The starting design is a nanobody that sits against a largely helical face of its target, a peptidase M15A C-terminal domain-containing protein. Every structure described here, and every rise or fall in binding, is a computational estimate rather than a measurement.

Target sequence: MKTKDSSVETKFHPLLTSLLFSFDAMYRKWGGEITITSGSEHTTRHGKTSLHYATPACAVDTRIWDVIVSKGSLAGTIIHAQEQYEALLVMRDLFCKREGIPSSWIDVILEKDHIHTEYQPKREGS

Starting nanobody: EVQLVESGGGLVQTGDSLRLSCAASGSTPFINFVAWFRQAPGKQRELVARVAPNGDNEYADFAKVRFTISRDTAKQTVYLQMSSLRPEDTAVYYCAVFKDFLFYWGQGTQVTVSS

Predicted structure:
């Protein structure tokens, strides 16, 4: 996995980092890699209570540009943002099943120019 | 390596019901994730219903009341029961499975709903 440029900081909660590695395994199977477009860096682009500003950060934005599959029997297939998003929902569910946590603790949201992923445990204060 | 064949589409009237079938072959099916999508002419393919890896059924808002996804693991078959069909439901319906980080798609079955 990589960042879009040096302005992106990656001080994430360990569970979010593990999730990103799971997502990246999918992109690497396609012949690419996940690209982080916003992480833990402090900007004015996010609201004051944003999970990007948690310590460590509990939100990440990733690139949604088309992916051209470079390997296997589906080489040459273009995977657009909508299918990337749908695949990431499956990957989130598989990750949550493996980790023994509810899928509701991880939101994956397709936005205009990125996918926003956040980790937020519900009901348990710890 | 996964092969999916949809069937059960056709021409029906507004208010009718249809049951679509998706037969899986060529590998172990099952497939903690399987879904129905649809694509109307000139539109992007959209999710209709899915069985998530945890076994829960999930539906698009337009499908929540009128459509039911189910499966028969002994037959390696997934179903979409559609009721109260409307002209807006006219589309090619595809089943898909997610395996090895990829969606595998069937060829689709046409559903046409006349007024």
């Amino acid at each position: 996995m990589k960042t879009k440029d040096s302005s992106v900081e990656t001080k994430f909660h360990p569970l979010l980092t593990s999730l990103l590695f799971s997502f990246d395994a999918m992109y690497r199977k396609w012949g690419g890699e996940i690209t982080i477009t916003s992480g833990s860096e402090h900007t004015t682009r996010h609201g004051k209570t944003s999970l990007h500003y948690a310590t460590p950060a509990c939100a990440v934005d990733t690139r949604i540009w088309d992916v051209i599959v470079s390997k296997g029997s589906l080489a040459g297939t273009i995977i657009h943002a909508q299918e990337q998003y749908e695949a990431l929902l499956v990957m989130r569910d598989l990750f949550c099943k493996r980790e023994g946590i509810p899928s509701s603790w991880i939101d994956v949201i397709l936005e205009k120019d990125h996918i926003h992923t956040e980790y937020q445990p519900k009901r348990e204060g710890s | 390596e996964v092969q999916l064949v949809e069937s059960g589409g056709g021409l029906v009237q507004t208010g009718d019901s249809l049951r679509l079938s998706c037969a899986a072959s060529g590998s172990t099916p099952f497939i903690n994730f399987v879904a129905w999508f649809r694509q109307a002419p000139g539109k992007q393919r959209e999710l209709v219903a899915r069985v998530a890896p945890n076994g829960d059924n999930e539906y698009a808002d337009f499908a929540k009341v009128r459509f039911t996804i189910s499966r028969d693991t002994a037959k390696q078959t997934v179903y979409l029961q559609m009721s109260s069909l409307r002209p807006e439901d006219t589309a090619v319906y595809y089943c898909a499975v997610f395996k090895d980080f990829l969606f595998y798609w069937g060829q689709g079955t046409q559903v046409t709903v006349s007024s």

Residues are numbered sequentially along each chain, not by an antibody scheme. The binder's CDR3 supplies much of the nonpolar contact: F98 lies on target A87, V90 and M91, and F103 on target E83, E86 and A87. Binder F101 rests against target A25, M26, K29 and M91 and makes a backbone hydrogen bond to target W30, while binder L102 touches target W30 and L74.

In CDR1, F33 covers target V90. In CDR2, P53 meets target D93 and L94, and R50 pairs with target D93 but lies near the like charge of target R92. From the framework, F37 touches target E86 and R45 forms a salt bridge with target E83.

Round 1 makes the CDR2 substitutions A52L+N54V+G55S. Predicted binding by this variant surpasses that of the starting design. The old residues offer the target almost nothing. Now L52 reaches target L89, V54 lies against target D93 and K97, and the backbones of V54 and S55 hydrogen-bond to D93. S55 adds side-chain hydrogen bonds to target D93 and S103.

Binder R50 also trades target D93 for E86 and escapes R92. Better packing, new hydrogen bonds and less repulsion may all contribute. The three substitutions are carried forward.

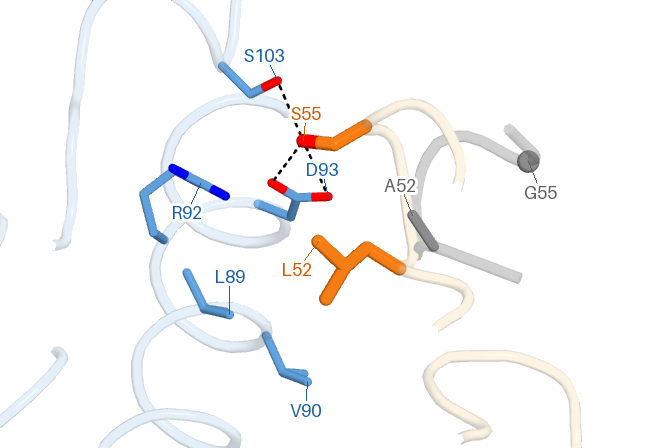
A52L and G55S near target L89, V90, R92, D93 and S103, with old side chains in gray, new ones in orange and target residues in blue. These views use one predicted model apiece and draw its polar contacts as dashes; the text goes by what most predictions agree on, which may be fewer bonds.

Round 2 tries P53L+F101I+F103I. Checked in silico, it looks like a downgrade in binding. L53 gains a backbone hydrogen bond to target D93 and touches K97, but gives up proline's packing on target V90, D93 and L94. Binder I101 trades target M91 for packing on W30 and L74, and binder I103 no longer reaches target A87. The new side chains remain greasy, so shape may be what matters along this helix. The round 1 design stays.

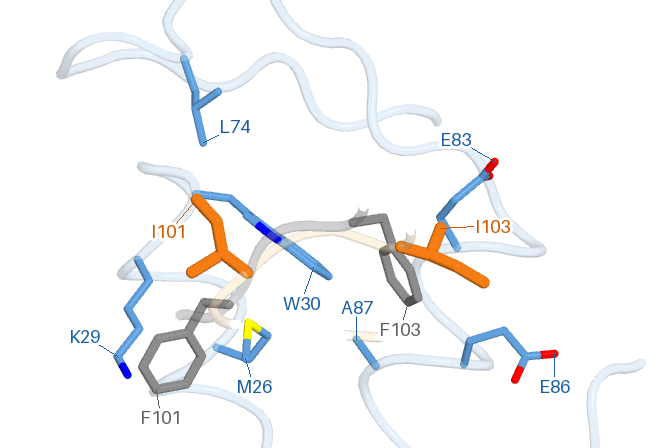
F101I and F103I with target M26, K29, W30, L74, E83, E86 and A87.

Round 3 introduces L52D+S55D+F101Q. Relative to the best design so far, it makes the predicted interaction much weaker. No reliable placement emerges, so only the old contacts can guide an explanation. Polar groups replace the binder's cover for target L89, M26 and M91, and D55 would bring a negative charge toward target D93.

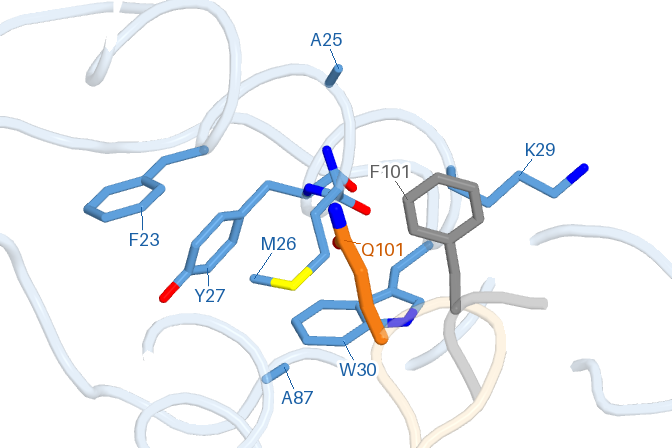
F101Q, with the variant laid onto the earlier design's pose, near target A25, M26, K29 and W30.

In round 4, L52R+P53S+V54S is a large predicted loss for binding. The model cannot settle on a docked arrangement. These substitutions remove the nonpolar CDR2 surface that meets target L89, V90, L94 and K97. Losing proline may also loosen the loop, and arginine could be repelled by target R92.

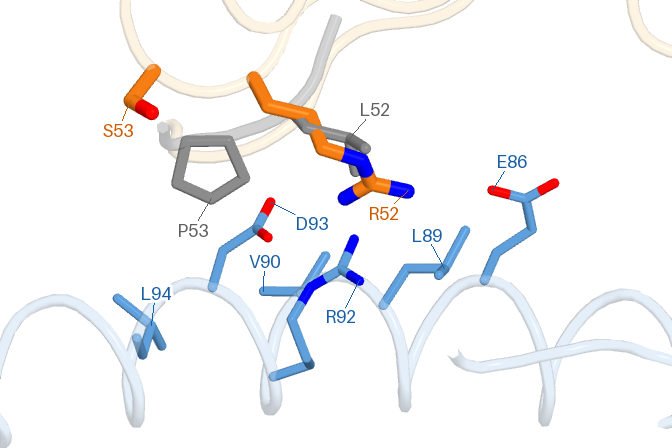
L52R and P53S with target E86, L89, V90, R92, D93 and L94.

Round 5 brings P53K+D100E+L102I, and as a result computed affinity falls sharply. The binder shifts, and K53 merely grazes target K97, a like charge, in place of proline's snug fit. In CDR3, E100 only brushes target K29, and I102 keeps leucine's contact with target L74. Binder R50 and L52 both leave target L89. New salt bridges from framework R45 to target E83 and E86 apparently cannot compensate.

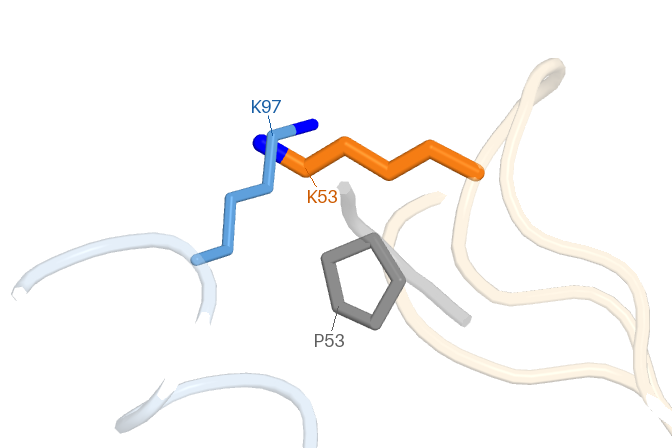
P53K near target K97, with the old binder laid onto the new pose.

Round 6 tests V54I+L102W. This variant's modelled binding exceeds that of the best design so far. Where L102 touches just target L74, the broad indole of W102 spans target W30, V69 and L74, plausibly burying more hydrophobic surface. I54 keeps valine's contacts and extends to target C96 and S103, while binder L52 picks up target V90. Either substitution could be responsible, and both are kept.

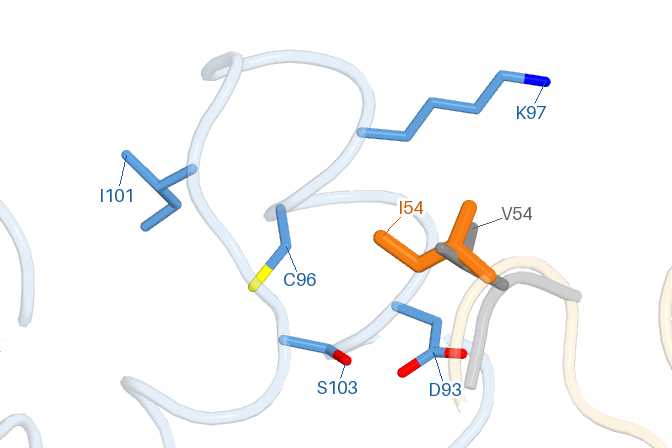
V54I with target D93, C96, K97, I101 and S103.

Round 7 examines N32S+S55D+W102F. In the calculation, it looks like a step down for binding. Binder F102 retains tryptophan's partners and adds target K29, and S32 loses only a faint touch on target L94. D55, however, forfeits serine's hydrogen bonds to target D93 and S103, and binder L52 and P53 lose packing on target V90. An acid facing an acid is the likeliest problem, though it is not tested alone. The round 6 design stays.

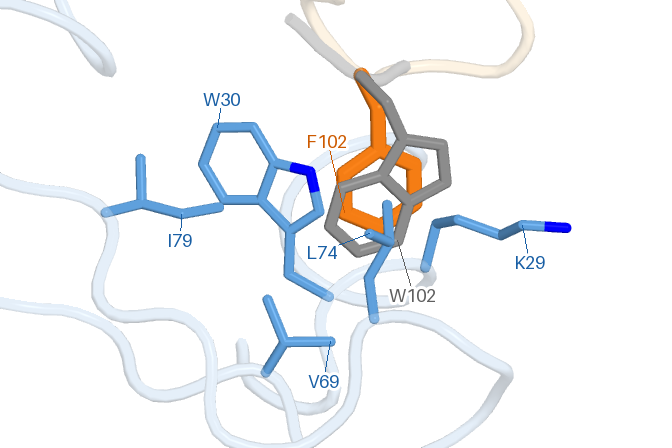
W102F with target K29, W30, V69, L74 and I79.

Round 8 applies P29K+F33Y+I54V. Compared with the best design so far, it makes the predicted interaction stronger. Y33 preserves phenylalanine's packing on target E86 and V90 and adds a hydrogen bond to E86, a natural use for a hydroxyl beside a carboxylate. Binder position 29 has no lasting contact before or after.

V54 gives back the contacts with target C96 and S103, which suggests that isoleucine's extra reach is dispensable. The tyrosine offers the most visible explanation for the gain, but cannot be credited alone. All three substitutions go forward.

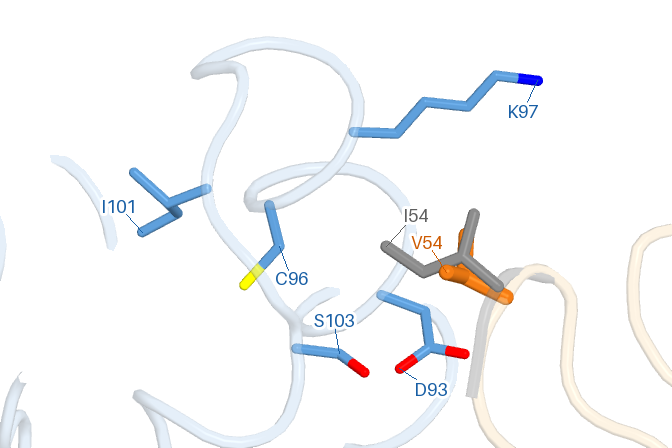
I54V with target D93, C96, K97, I101 and S103.

In round 9, Y33D+V54D+S55G is a heavy loss for computed binding. The complex has no dependable model. D33 would face target E86 with a like charge and no ring to cover V90. D54 would similarly confront target D93, and glycine removes the hydroxyl that bonds to target D93 and S103.

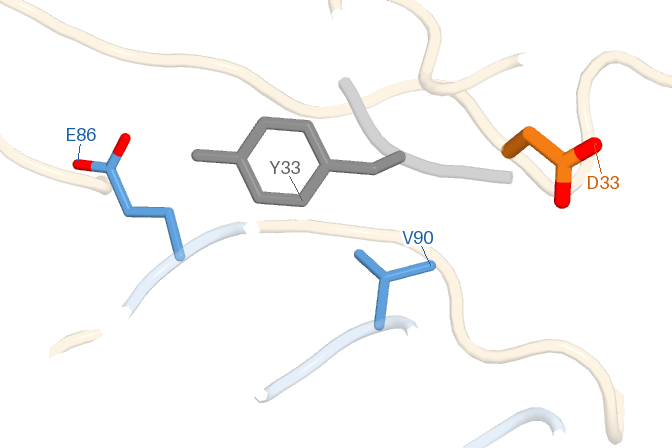
Y33D with target E86 and V90.

Round 10 makes R50I+L52H+V54E, and predicted affinity drops steeply as a result. The binder moves, and none of the new residues holds a steady contact. Gone are the salt bridge to target E86, the packing on L89 and the backbone hydrogen bond to D93. Binder Y33 slides from target E86 to L94, and binder W102 picks up target T77 and I79. CDR2 seems to help fix the position of the whole binder.

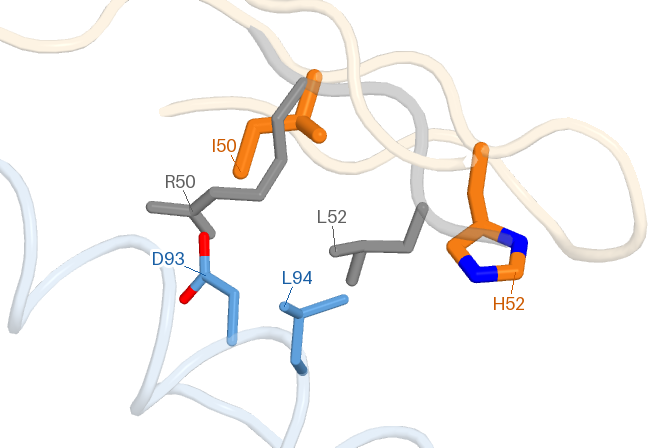
R50I and L52H near target D93 and L94, with the old binder laid onto the new pose.

Round 11 tries Y33R+L52V+F98I. Expected binding by this variant trails far behind that of the best design so far. Its position on the target is unresolved. Arginine might in principle pair with target E86, but the variant lacks the rings of Y33 and F98, which both cover target V90. The shorter V52 may also fall short of target L89.

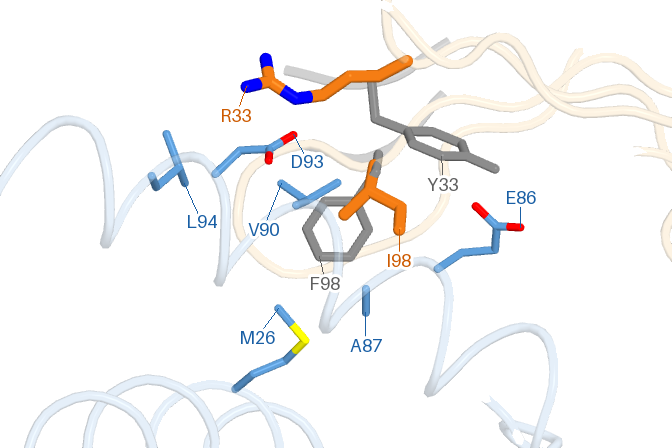
F98I and Y33R with target M26, E86, A87, V90, D93 and L94.

Round 12 introduces Y33D+V54N+W102Q. Assessed computationally, it looks like a severe downgrade. No trustworthy complex is found. Aspartate again replaces the binder's partner for target E86, and asparagine takes the place of valine's nonpolar contact with target K97. Glutamine is probably a poor cover for the hydrophobic patch of target W30, V69 and L74.

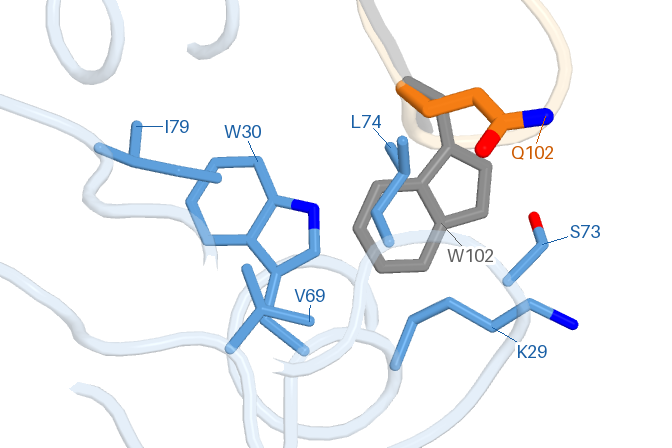
W102Q with target K29, W30, V69, S73, L74 and I79.

Round 13 tests Y33F+P53N+F101W. Against the best design so far, it makes the modelled interaction much weaker. Binder W101 reproduces phenylalanine's contacts, so these reveal no fault there. F33 loses target E86, however, and N53 only skims target K97. The binder shifts, with R50 returning to target D93 and L52 leaving target L89. Since F33 is compatible with the earlier pose, the loss of proline is the stronger suspect.

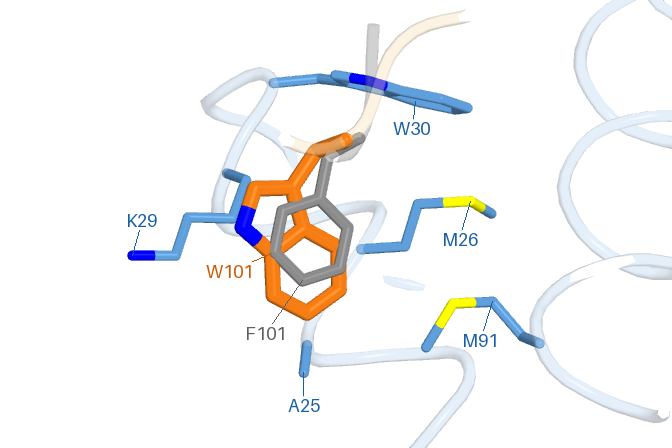
F101W with target A25, M26, K29, W30 and M91.

In round 14, N32R+Y33D+F101G is a major predicted loss for binding. The docking is too uncertain to give new contacts. The variant strips out the ring over target E86 and V90 and the ring against target M26, K29 and M91, either of which could be costly. Binder N32 scarcely meets the target, and arginine's effect there is unknown.

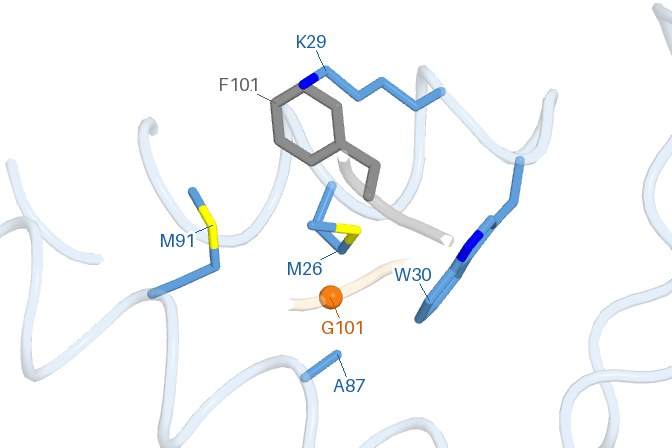
F101G with target M26, K29, W30, A87 and M91.

Round 15 applies P53Y+F103V, and computed affinity decreases as a result. Y53 hydrogen-bonds to the backbone of target L94 and lies against L94 and K97, but leaves V90 and D93. The smaller binder V103 keeps target E86 while losing E83 and A87. In the shifted complex, binder D56 gains a salt bridge to target K97, but binder Y33 and F37 come away from target E86. The new bonds seem to cost too much of the existing fit.

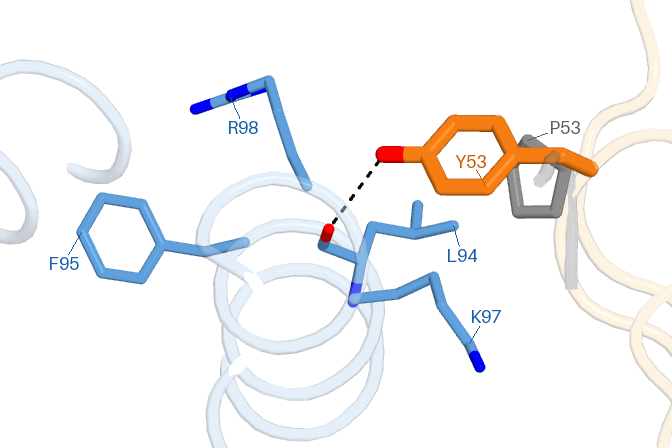
P53Y near target L94, F95, K97 and R98, with the old binder laid onto the new pose.

Round 16 examines P53S+S55G+F101G. Predicted binding by this variant falls well below that of the best design so far. S53 barely reaches target D93, G55 loses serine's hydrogen bonds, and binder V54 loses its backbone bond to D93. Binder G101 retains the backbone hydrogen bond to target W30 but none of the ring's packing. Main-chain bonding, even with a new link from binder D100 to target K29, appears insufficient without the side chains around it.

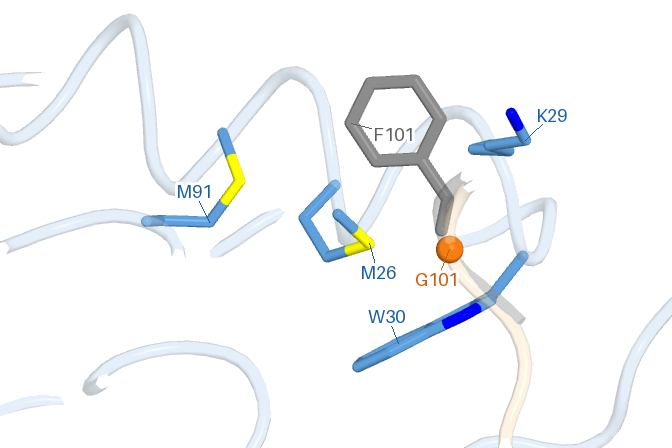
F101G with target M26, K29, W30 and M91.

The best design overall is that of round 8, which differs from the start by P29K+F33Y+A52L+N54V+G55S+L102W. Its interface is modelled with confidence, and it is predicted to bind far better than the starting nanobody.

Final nanobody: EVQLVESGGGLVQTGDSLRLSCAASGSTKFINYVAWFRQAPGKQRELVARVLPVSDNEYADFAKVRFTISRDTAKQTVYLQMSSLRPEDTAVYYCAVFKDFWFYWGQGTQVTVSS

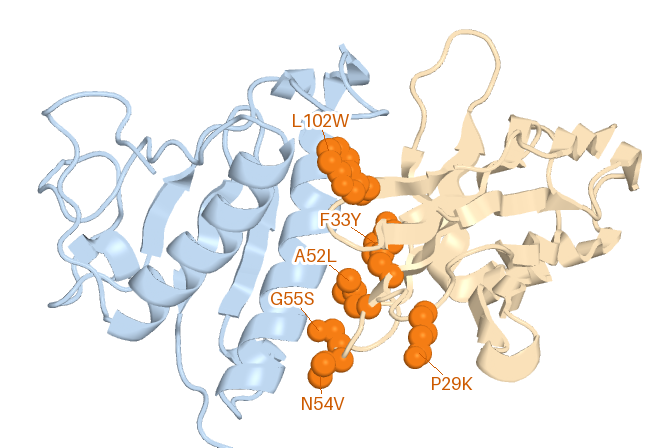
The whole final complex, with the target in pale blue, the binder in pale orange and side chains that differ from the start as orange spheres.

For this target, the predictions favor a binder that covers the exposed nonpolar surface of the helix around V90 while satisfying the acids on either side. Target E86 is served by the binder's Y33 hydroxyl and R50 charge. Target D93 is served by the backbone at binder positions 54 and 55 and by the small, neutral hydroxyl of S55. Between them, the favored CDR2 has leucine at 52 for target L89, proline at 53 for target V90 and L94, and valine or isoleucine at 54 for target K97.

In CDR3, the predictions favor aromatic side chains: phenylalanine at 98 and 103 along the helix, phenylalanine at 101 against target M26 and M91, and tryptophan at 102 over target W30, V69 and L74. They disfavor acids at binder positions 33, 54 and 55, replacement of P53, and small or polar residues in place of the packing side chains. Because every substitution is tested in combination, these preferences are firmer as a pattern than at any single position.